# Mutating a nanobody against uroporphyrinogen-III synthase

Target, uroporphyrinogen-III synthase from Nostocales (possibly a single domain): MMAHIQKFVDHQKSTQSQLEQSFKHSFPQREPIKHLLIGSPKAVTSTIHYLQVIGYASVGDWSPLLPTTNSGEVMSILSRQIQTP

Starting nanobody (VHH): QWQLVESGGGLVQAGGSLRLSCTASGFTVSAYTMGWYRQTAGNEREWVAFIYPDGKTLYADSVKGRFTISRDNAKNTVYLQMNSLKPEDTAVYYCATLDITDGDFYIYWGQGTPVTVSS

Here is the predicted structure of the unmutated complex.
Amino acid sequence: MMAHIQKFVDHQKSTQSQLEQSFKHSFPQREPIKHLLIGSPKAVTSTIHYLQVIGYASVGDWSPLLPTTNSGEVMSILSRQIQTP
Amino acid sequence: QWQLVESGGGLVQAGGSLRLSCTASGFTVSAYTMGWYRQTAGNEREWVAFIYPDGKTLYADSVKGRFTISRDNAKNTVYLQMNSLKPEDTAVYYCATLDITDGDFYIYWGQGTPVTVSS
């Protein structure tokens, strides 16, 4: 059985574009940003939960914990569009 | 063409043991970090354990001391020995590897093997 491949990509496909086209001067321009949290499993998980508590991103928006090249170290990835001035 | 085939899941009583297997083809398991993840209904996949190419291992706190990841390079197979099983270990277990190509991150997943731990 073939492996199921999942690629972690930027979330530049935000679906708010239709509203933005209608009210371009009423909505700030959005820019892509990719976040990598790198550290111990506890540090990464704690930071992800804290970012949800303060309303930045949901826990579920982050990738599963992934390895790095350093043993004992993990990472998680979040891509999103953000408003800029 | 990469393949991951999991086996060994099933129904077991709390306190029991299971050994999960993941046989790879198309690549050599010792050349990549191999991992086990698990997923309950309505939740995201949760990391369980990694085994690195150098043979070092890392475990989620919830399974430390109960689960052991290992590999047999001759069989191109990765194992998860699960001891002292608890009802909260009930999940579908997935074998996975991470590949980084051209700056992109790819996870190759197996099909999953269900594990049910009854109280």

The site has two main parts. The target's N-terminal segment, Met1 to Phe8, pairs through backbone hydrogen bonds with the binder's CDR3 and nearby framework. A second target stretch, Pro64 to Ile77, presents nonpolar side chains, notably Leu66 and Pro67, to the CDRs and framework.

Numbering is sequential along each chain, not by an antibody scheme. All structures and outcomes are computed, and none is confirmed by experiment. Each trial mutates the baseline, meaning the best design so far.

## Trial 1: D104S + I107T

D104S + I107T, both in CDR3, is predicted to weaken binding. In the baseline, binder Asp104 forms a salt bridge with target Lys7, while binder Ile107 rests against target Phe8 and Leu66. The mutant cannot be placed reliably, so blaming the lost charge or reduced hydrophobic surface is only an inference.

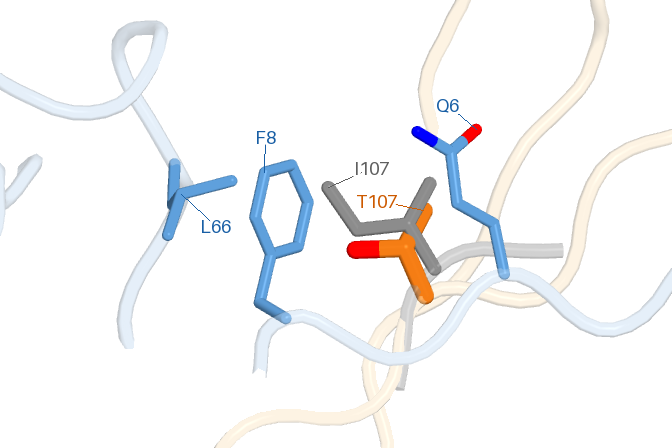
I107T beside target Gln6, Phe8 and Leu66, with the old side chain in gray, the new one in orange and target residues in blue. Here and below, any dashes link polar atoms that lie close in one sampled model; the text goes by what most predictions agree on, which may be fewer bonds.

## Trial 2: F50W + L98M

The calculation disfavors F50W + L98M. Binder Phe50 in CDR2 and Leu98 in CDR3 both touch target Leu66 and Pro67, and the phenyl ring also reaches target Val74. A wider ring and a longer chain may crowd this patch, though no dependable complex emerges to show it.

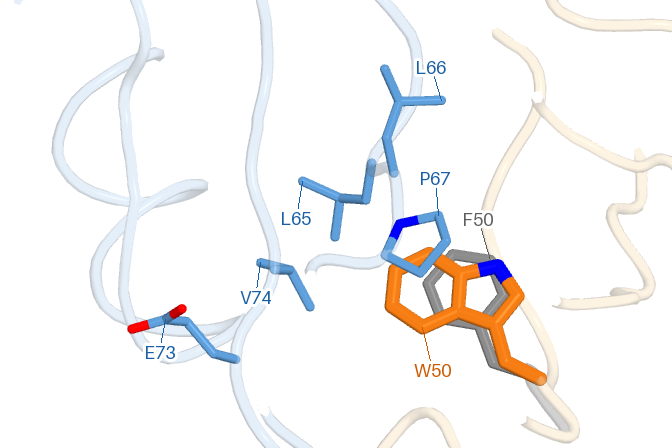
F50W with target Leu65, Leu66, Pro67, Glu73 and Val74.

## Trial 3: F50M + D54T

F50M + D54T ranks far worse. In CDR2, a flexible chain replaces the ring covering target Leu66, Pro67 and Val74, and threonine replaces an aspartate that only grazes target Ser71. Lost aromatic packing is a plausible cause, but the mutant's placement is uncertain and neither change is isolated.

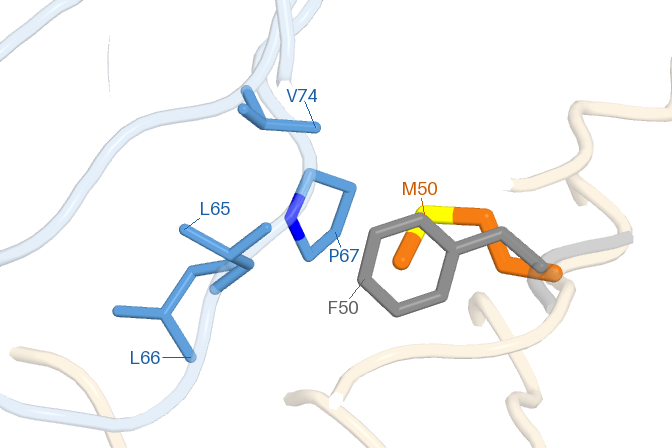
F50M near target Leu65, Leu66, Pro67 and Val74.

## Trial 4: T33L + L98W

T33L + L98W is a much poorer predicted binder. Binder Thr33 in CDR1 and Leu98 in CDR3 both lie against target Pro67, and both become larger. No trustworthy binding geometry results, perhaps because there is little spare room around that proline.

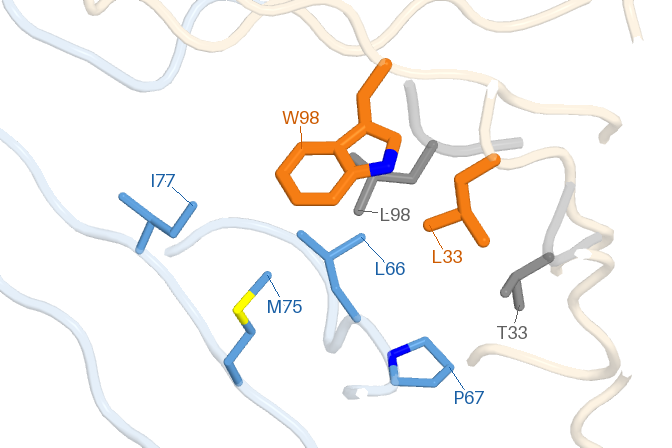
L98W and T33L with target Leu66, Pro67, Met75 and Ile77.

## Trial 5: F105Y + I107A

F105Y + I107A ranks about the same and is not kept. In CDR3, Tyr105 retains target Ile77 but exchanges target Met75 and a backbone hydrogen bond to target Phe8 for packing against target Ser63 and Leu66. Binder Ala107 holds none of isoleucine's contacts. The nanobody shifts, and its Asp102 and Asp104 engage target Lys34, which may offset the losses.

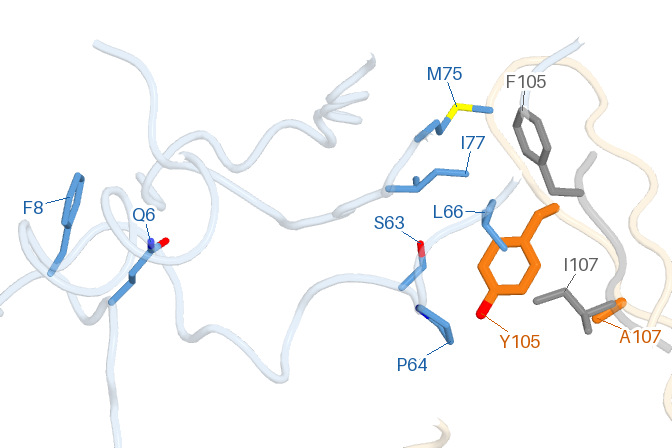
F105Y and I107A among target Gln6, Phe8, Ser63, Pro64, Leu66, Met75 and Ile77.

## Trial 6: L98V

L98V is predicted to strengthen binding and enters the baseline. The shorter CDR3 side chain still reaches target Leu66 and Pro67. Binder Tyr52 gains contacts with target Asn70 and Gly72, and binder Leu58 with target Pro41. Trimming bulk while staying nonpolar may let CDR2 settle closer.

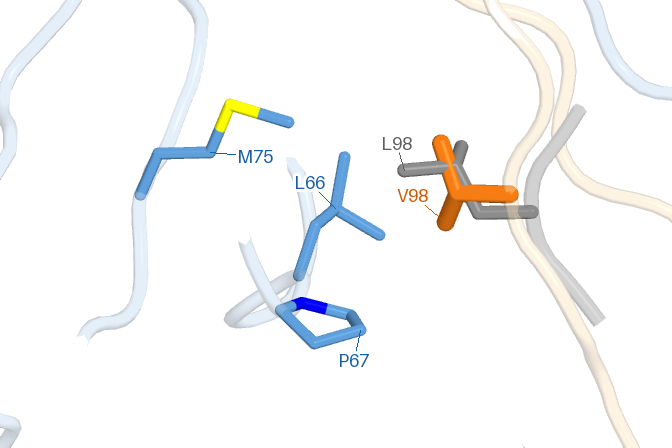
L98V beside target Leu66, Pro67 and Met75.

## Trial 7: T33K + Y108N

T33K + Y108N is strongly disfavored by the calculation. Binder Thr33 touches target Pro67 and hydrogen-bonds to the backbone of target Thr68, whereas lysine finds no stable partner. In CDR3, Tyr108 covers target Ala3 and Ile5, but asparagine merely brushes target Ala3 and Lys7. The binder moves, and both polar replacements seem ill suited to these nonpolar surfaces.

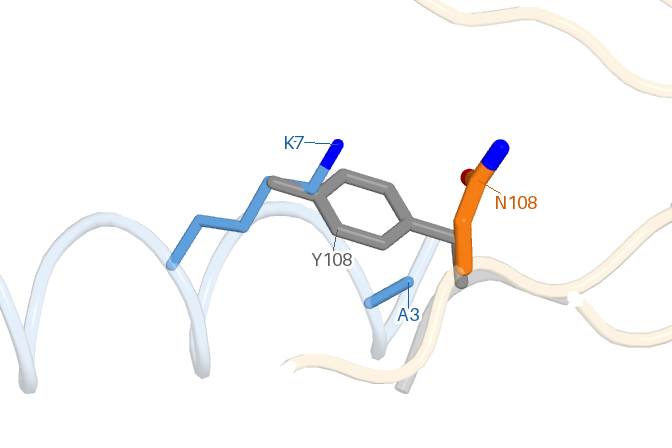
Y108N near target Ala3 and Lys7, with the old binder laid onto the new pose.

## Trial 8: I100T + F105Y

I100T + F105Y ranks better, and both CDR3 mutations carry forward. Binder Thr100 meets target Met75, where isoleucine had no lasting contact. Binder Tyr105 keeps target Ile77 and trades target Leu36, Met75 and the Phe8 backbone bond for target Ser63 and Leu66. The pose shifts, releasing contacts with target Met1 to Ala3. With gains and losses mixed, neither mutation can take the credit alone.

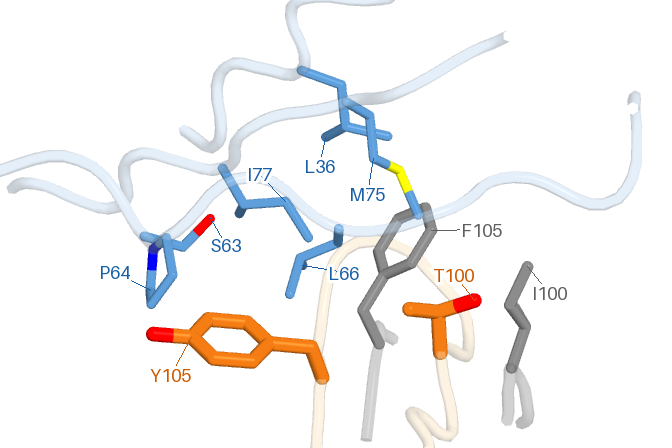
F105Y and I100T with target Leu36, Ser63, Pro64, Leu66, Met75 and Ile77.

## Trial 9: Y106T + Y108F

Y106T + Y108F is predicted to diminish binding. In the current pose, neither CDR3 position touches the target consistently before or after mutation, so the contacts do not explain the result.

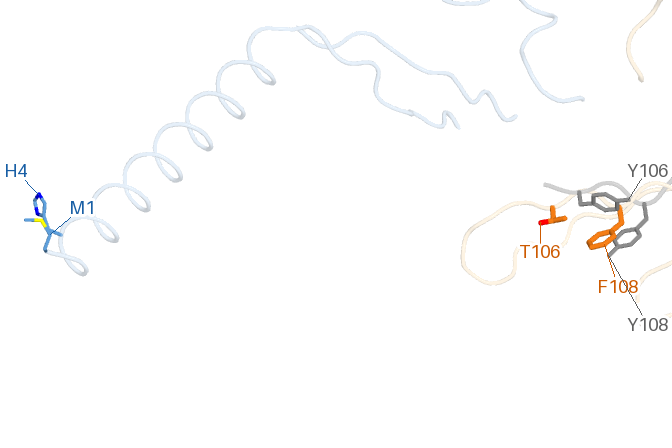
Y106T and Y108F with target Met1 and His4.

## Trial 10: D99R

D99R leaves predicted binding essentially unchanged, and the baseline stands. Neither aspartate nor arginine at this CDR3 position holds on to the target. The binder repositions, gaining contacts with target Met1 and Met2 while losing some with target Ser63, Leu66 and Met75, possibly an even trade.

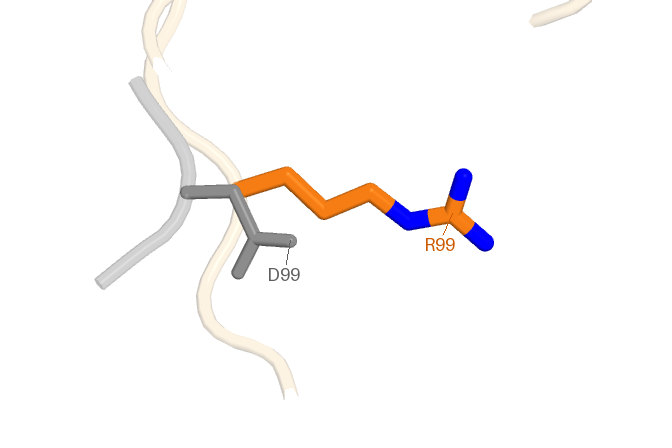
D99R with the old binder laid onto the new pose and no target residue close enough to draw.

## Trial 11: T33A + T101I

T33A + T101I is predicted to boost binding and becomes the baseline. Binder Ala33 still touches target Pro67, while CDR3 position 101 has no steady partner in either form. As the pose shifts, binder Gln3 regains target Met1 and Met2, and binder Gly103 makes a backbone hydrogen bond to target Lys34, although binder Thr100 leaves target Met75. A smaller residue against the proline may permit this seating, but this trial cannot separate the two mutations.

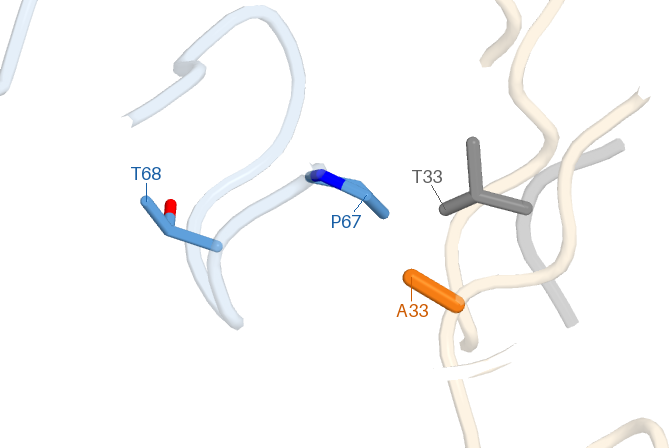
T33A beside target Pro67 and Thr68.

## Trial 12: F50V + D104A

F50V + D104A makes a poorer predicted binder. Binder Val50 keeps target Pro67 but no longer reaches target Leu66 or Val74. Binder Ala104 cannot form aspartate's salt bridges with target Lys7 and Lys34, and the neighboring Gly103 loses its hydrogen bond. Either the reduced packing or the missing charge could be responsible.

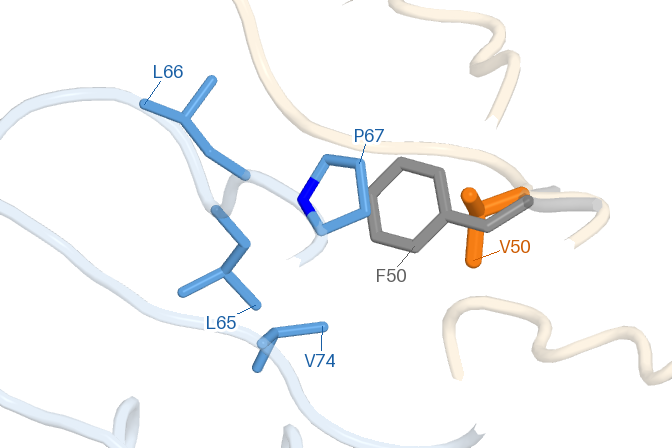
F50V with target Leu65, Leu66, Pro67 and Val74.

## Trial 13: A33T

The reversion A33T ranks far worse. Threonine still contacts target Pro67, and some earlier CDR3 contacts return, but binder Tyr52 loses target Asn70 and Gly72, and binder Gln3 loses target Met2. This single change shows that alanine matters in the present background, probably because its small size lets surrounding residues fit.

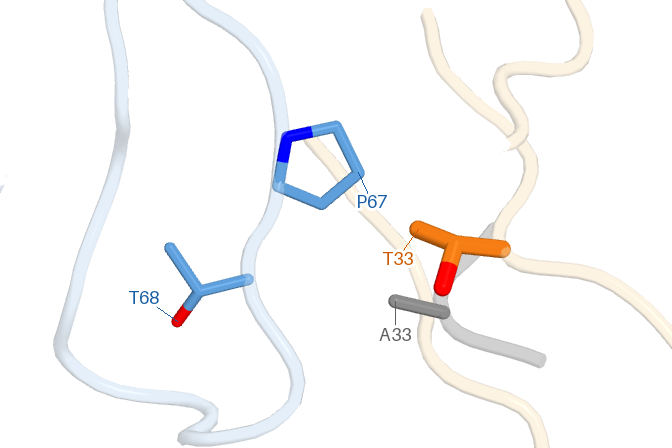
A33T next to target Pro67 and Thr68.

## Trial 14: L58E + I107V

L58E + I107V is predicted to weaken binding sharply. In CDR2, Glu58 keeps target Gly72 but loses target Pro41, a nonpolar partner likely better matched by leucine. Binder Val107 still meets target Phe8 and Leu66, yet its backbone bond to target Gln6 is gone. Both losses may contribute.

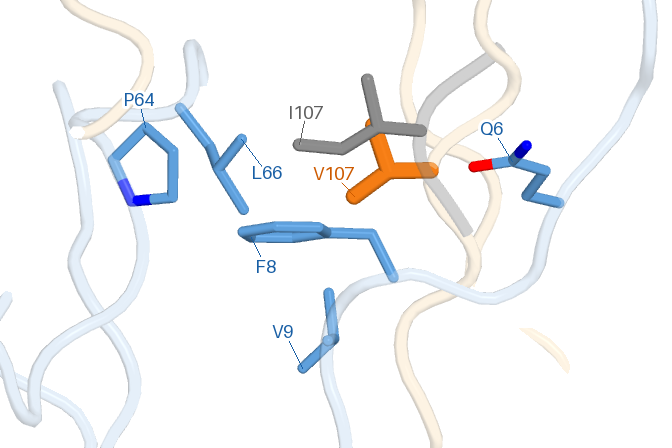
I107V among target Gln6, Phe8, Val9, Pro64 and Leu66.

## Trial 15: I107Y

I107Y is disfavored by the calculation. Binder Tyr107 preserves isoleucine's contacts with target Gln6, Phe8 and Leu66, and adds hydrogen bonds to target Ser63 and the Pro64 backbone. The contacts do not account for the decline, although fitting a bulky ring and burying its hydrogen-bonding hydroxyl may carry a cost.

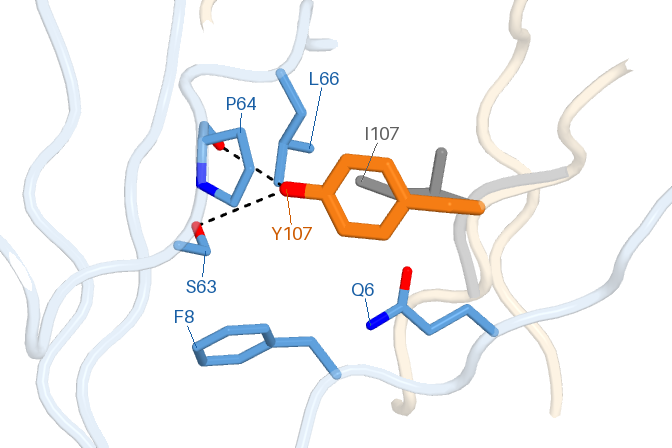
I107Y with target Gln6, Phe8, Ser63, Pro64 and Leu66.

## Trial 16: A33T + I107P

A33T + I107P ranks much worse. Binder Thr33 stays on target Pro67, but binder Pro107 loses the packing against target Phe8 and Leu66 and the backbone bond to target Gln6, and the nanobody shifts. Proline lacks an amide hydrogen and tends to disrupt strand pairing. Its share is unclear, however, because A33T alone is already strongly disfavored.

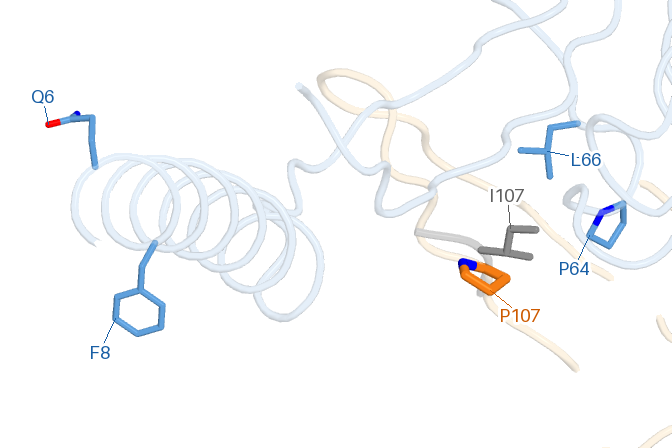
I107P near target Gln6, Phe8, Pro64 and Leu66.

## The final design

The best design comes from trial 11 and carries T33A + L98V + I100T + T101I + F105Y. It ranks far better than the start, and its interface is predicted with confidence.

Final sequence: QWQLVESGGGLVQAGGSLRLSCTASGFTVSAYAMGWYRQTAGNEREWVAFIYPDGKTLYADSVKGRFTISRDNAKNTVYLQMNSLKPEDTAVYYCATVDTIDGDYYIYWGQGTPVTVSS

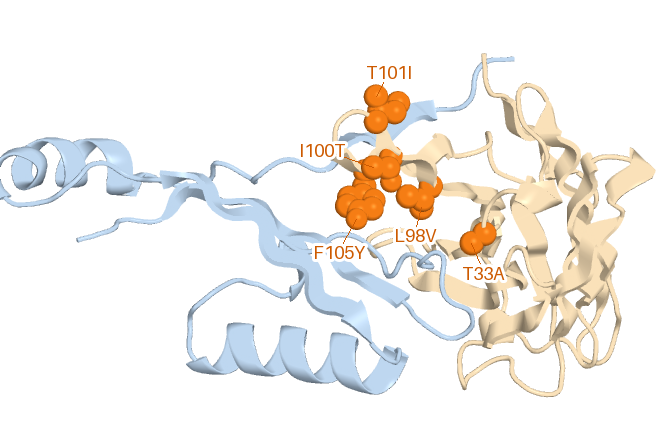
The whole final complex, with the target in pale blue, the binder in pale orange and side chains that differ from the start as orange spheres.

## What this target wants from a binder

Around target Leu66 and Pro67, the predictions favor compact nonpolar residues beside an aromatic ring: binder Ala33, Val98 and Phe50. Single mutations support the first two, whereas every replacement of Phe50 ranks worse only as part of a pair. Binder Tyr37, Trp47, Tyr52 and Leu58 extend this face along the target loop and onto target Pro41.

Along the target's N-terminal segment, the favored design pairs backbones through binder Trp2, Ile107 and Trp109, with Tyr106 and Tyr108 packing alongside. No variant at binder position 107 improves on isoleucine. Binder Asp104 supplies a negative charge for target Lys7 and Lys34, and binder Tyr105 lays a ring against target Leu36, Met75 and Ile77.

The predictions argue against extra bulk at binder positions 33 and 98, and against tyrosine at 107 despite its added hydrogen bonds. Paired mutations also suggest avoiding a charge at 58, a neutral residue at 104 and proline in the pairing strand.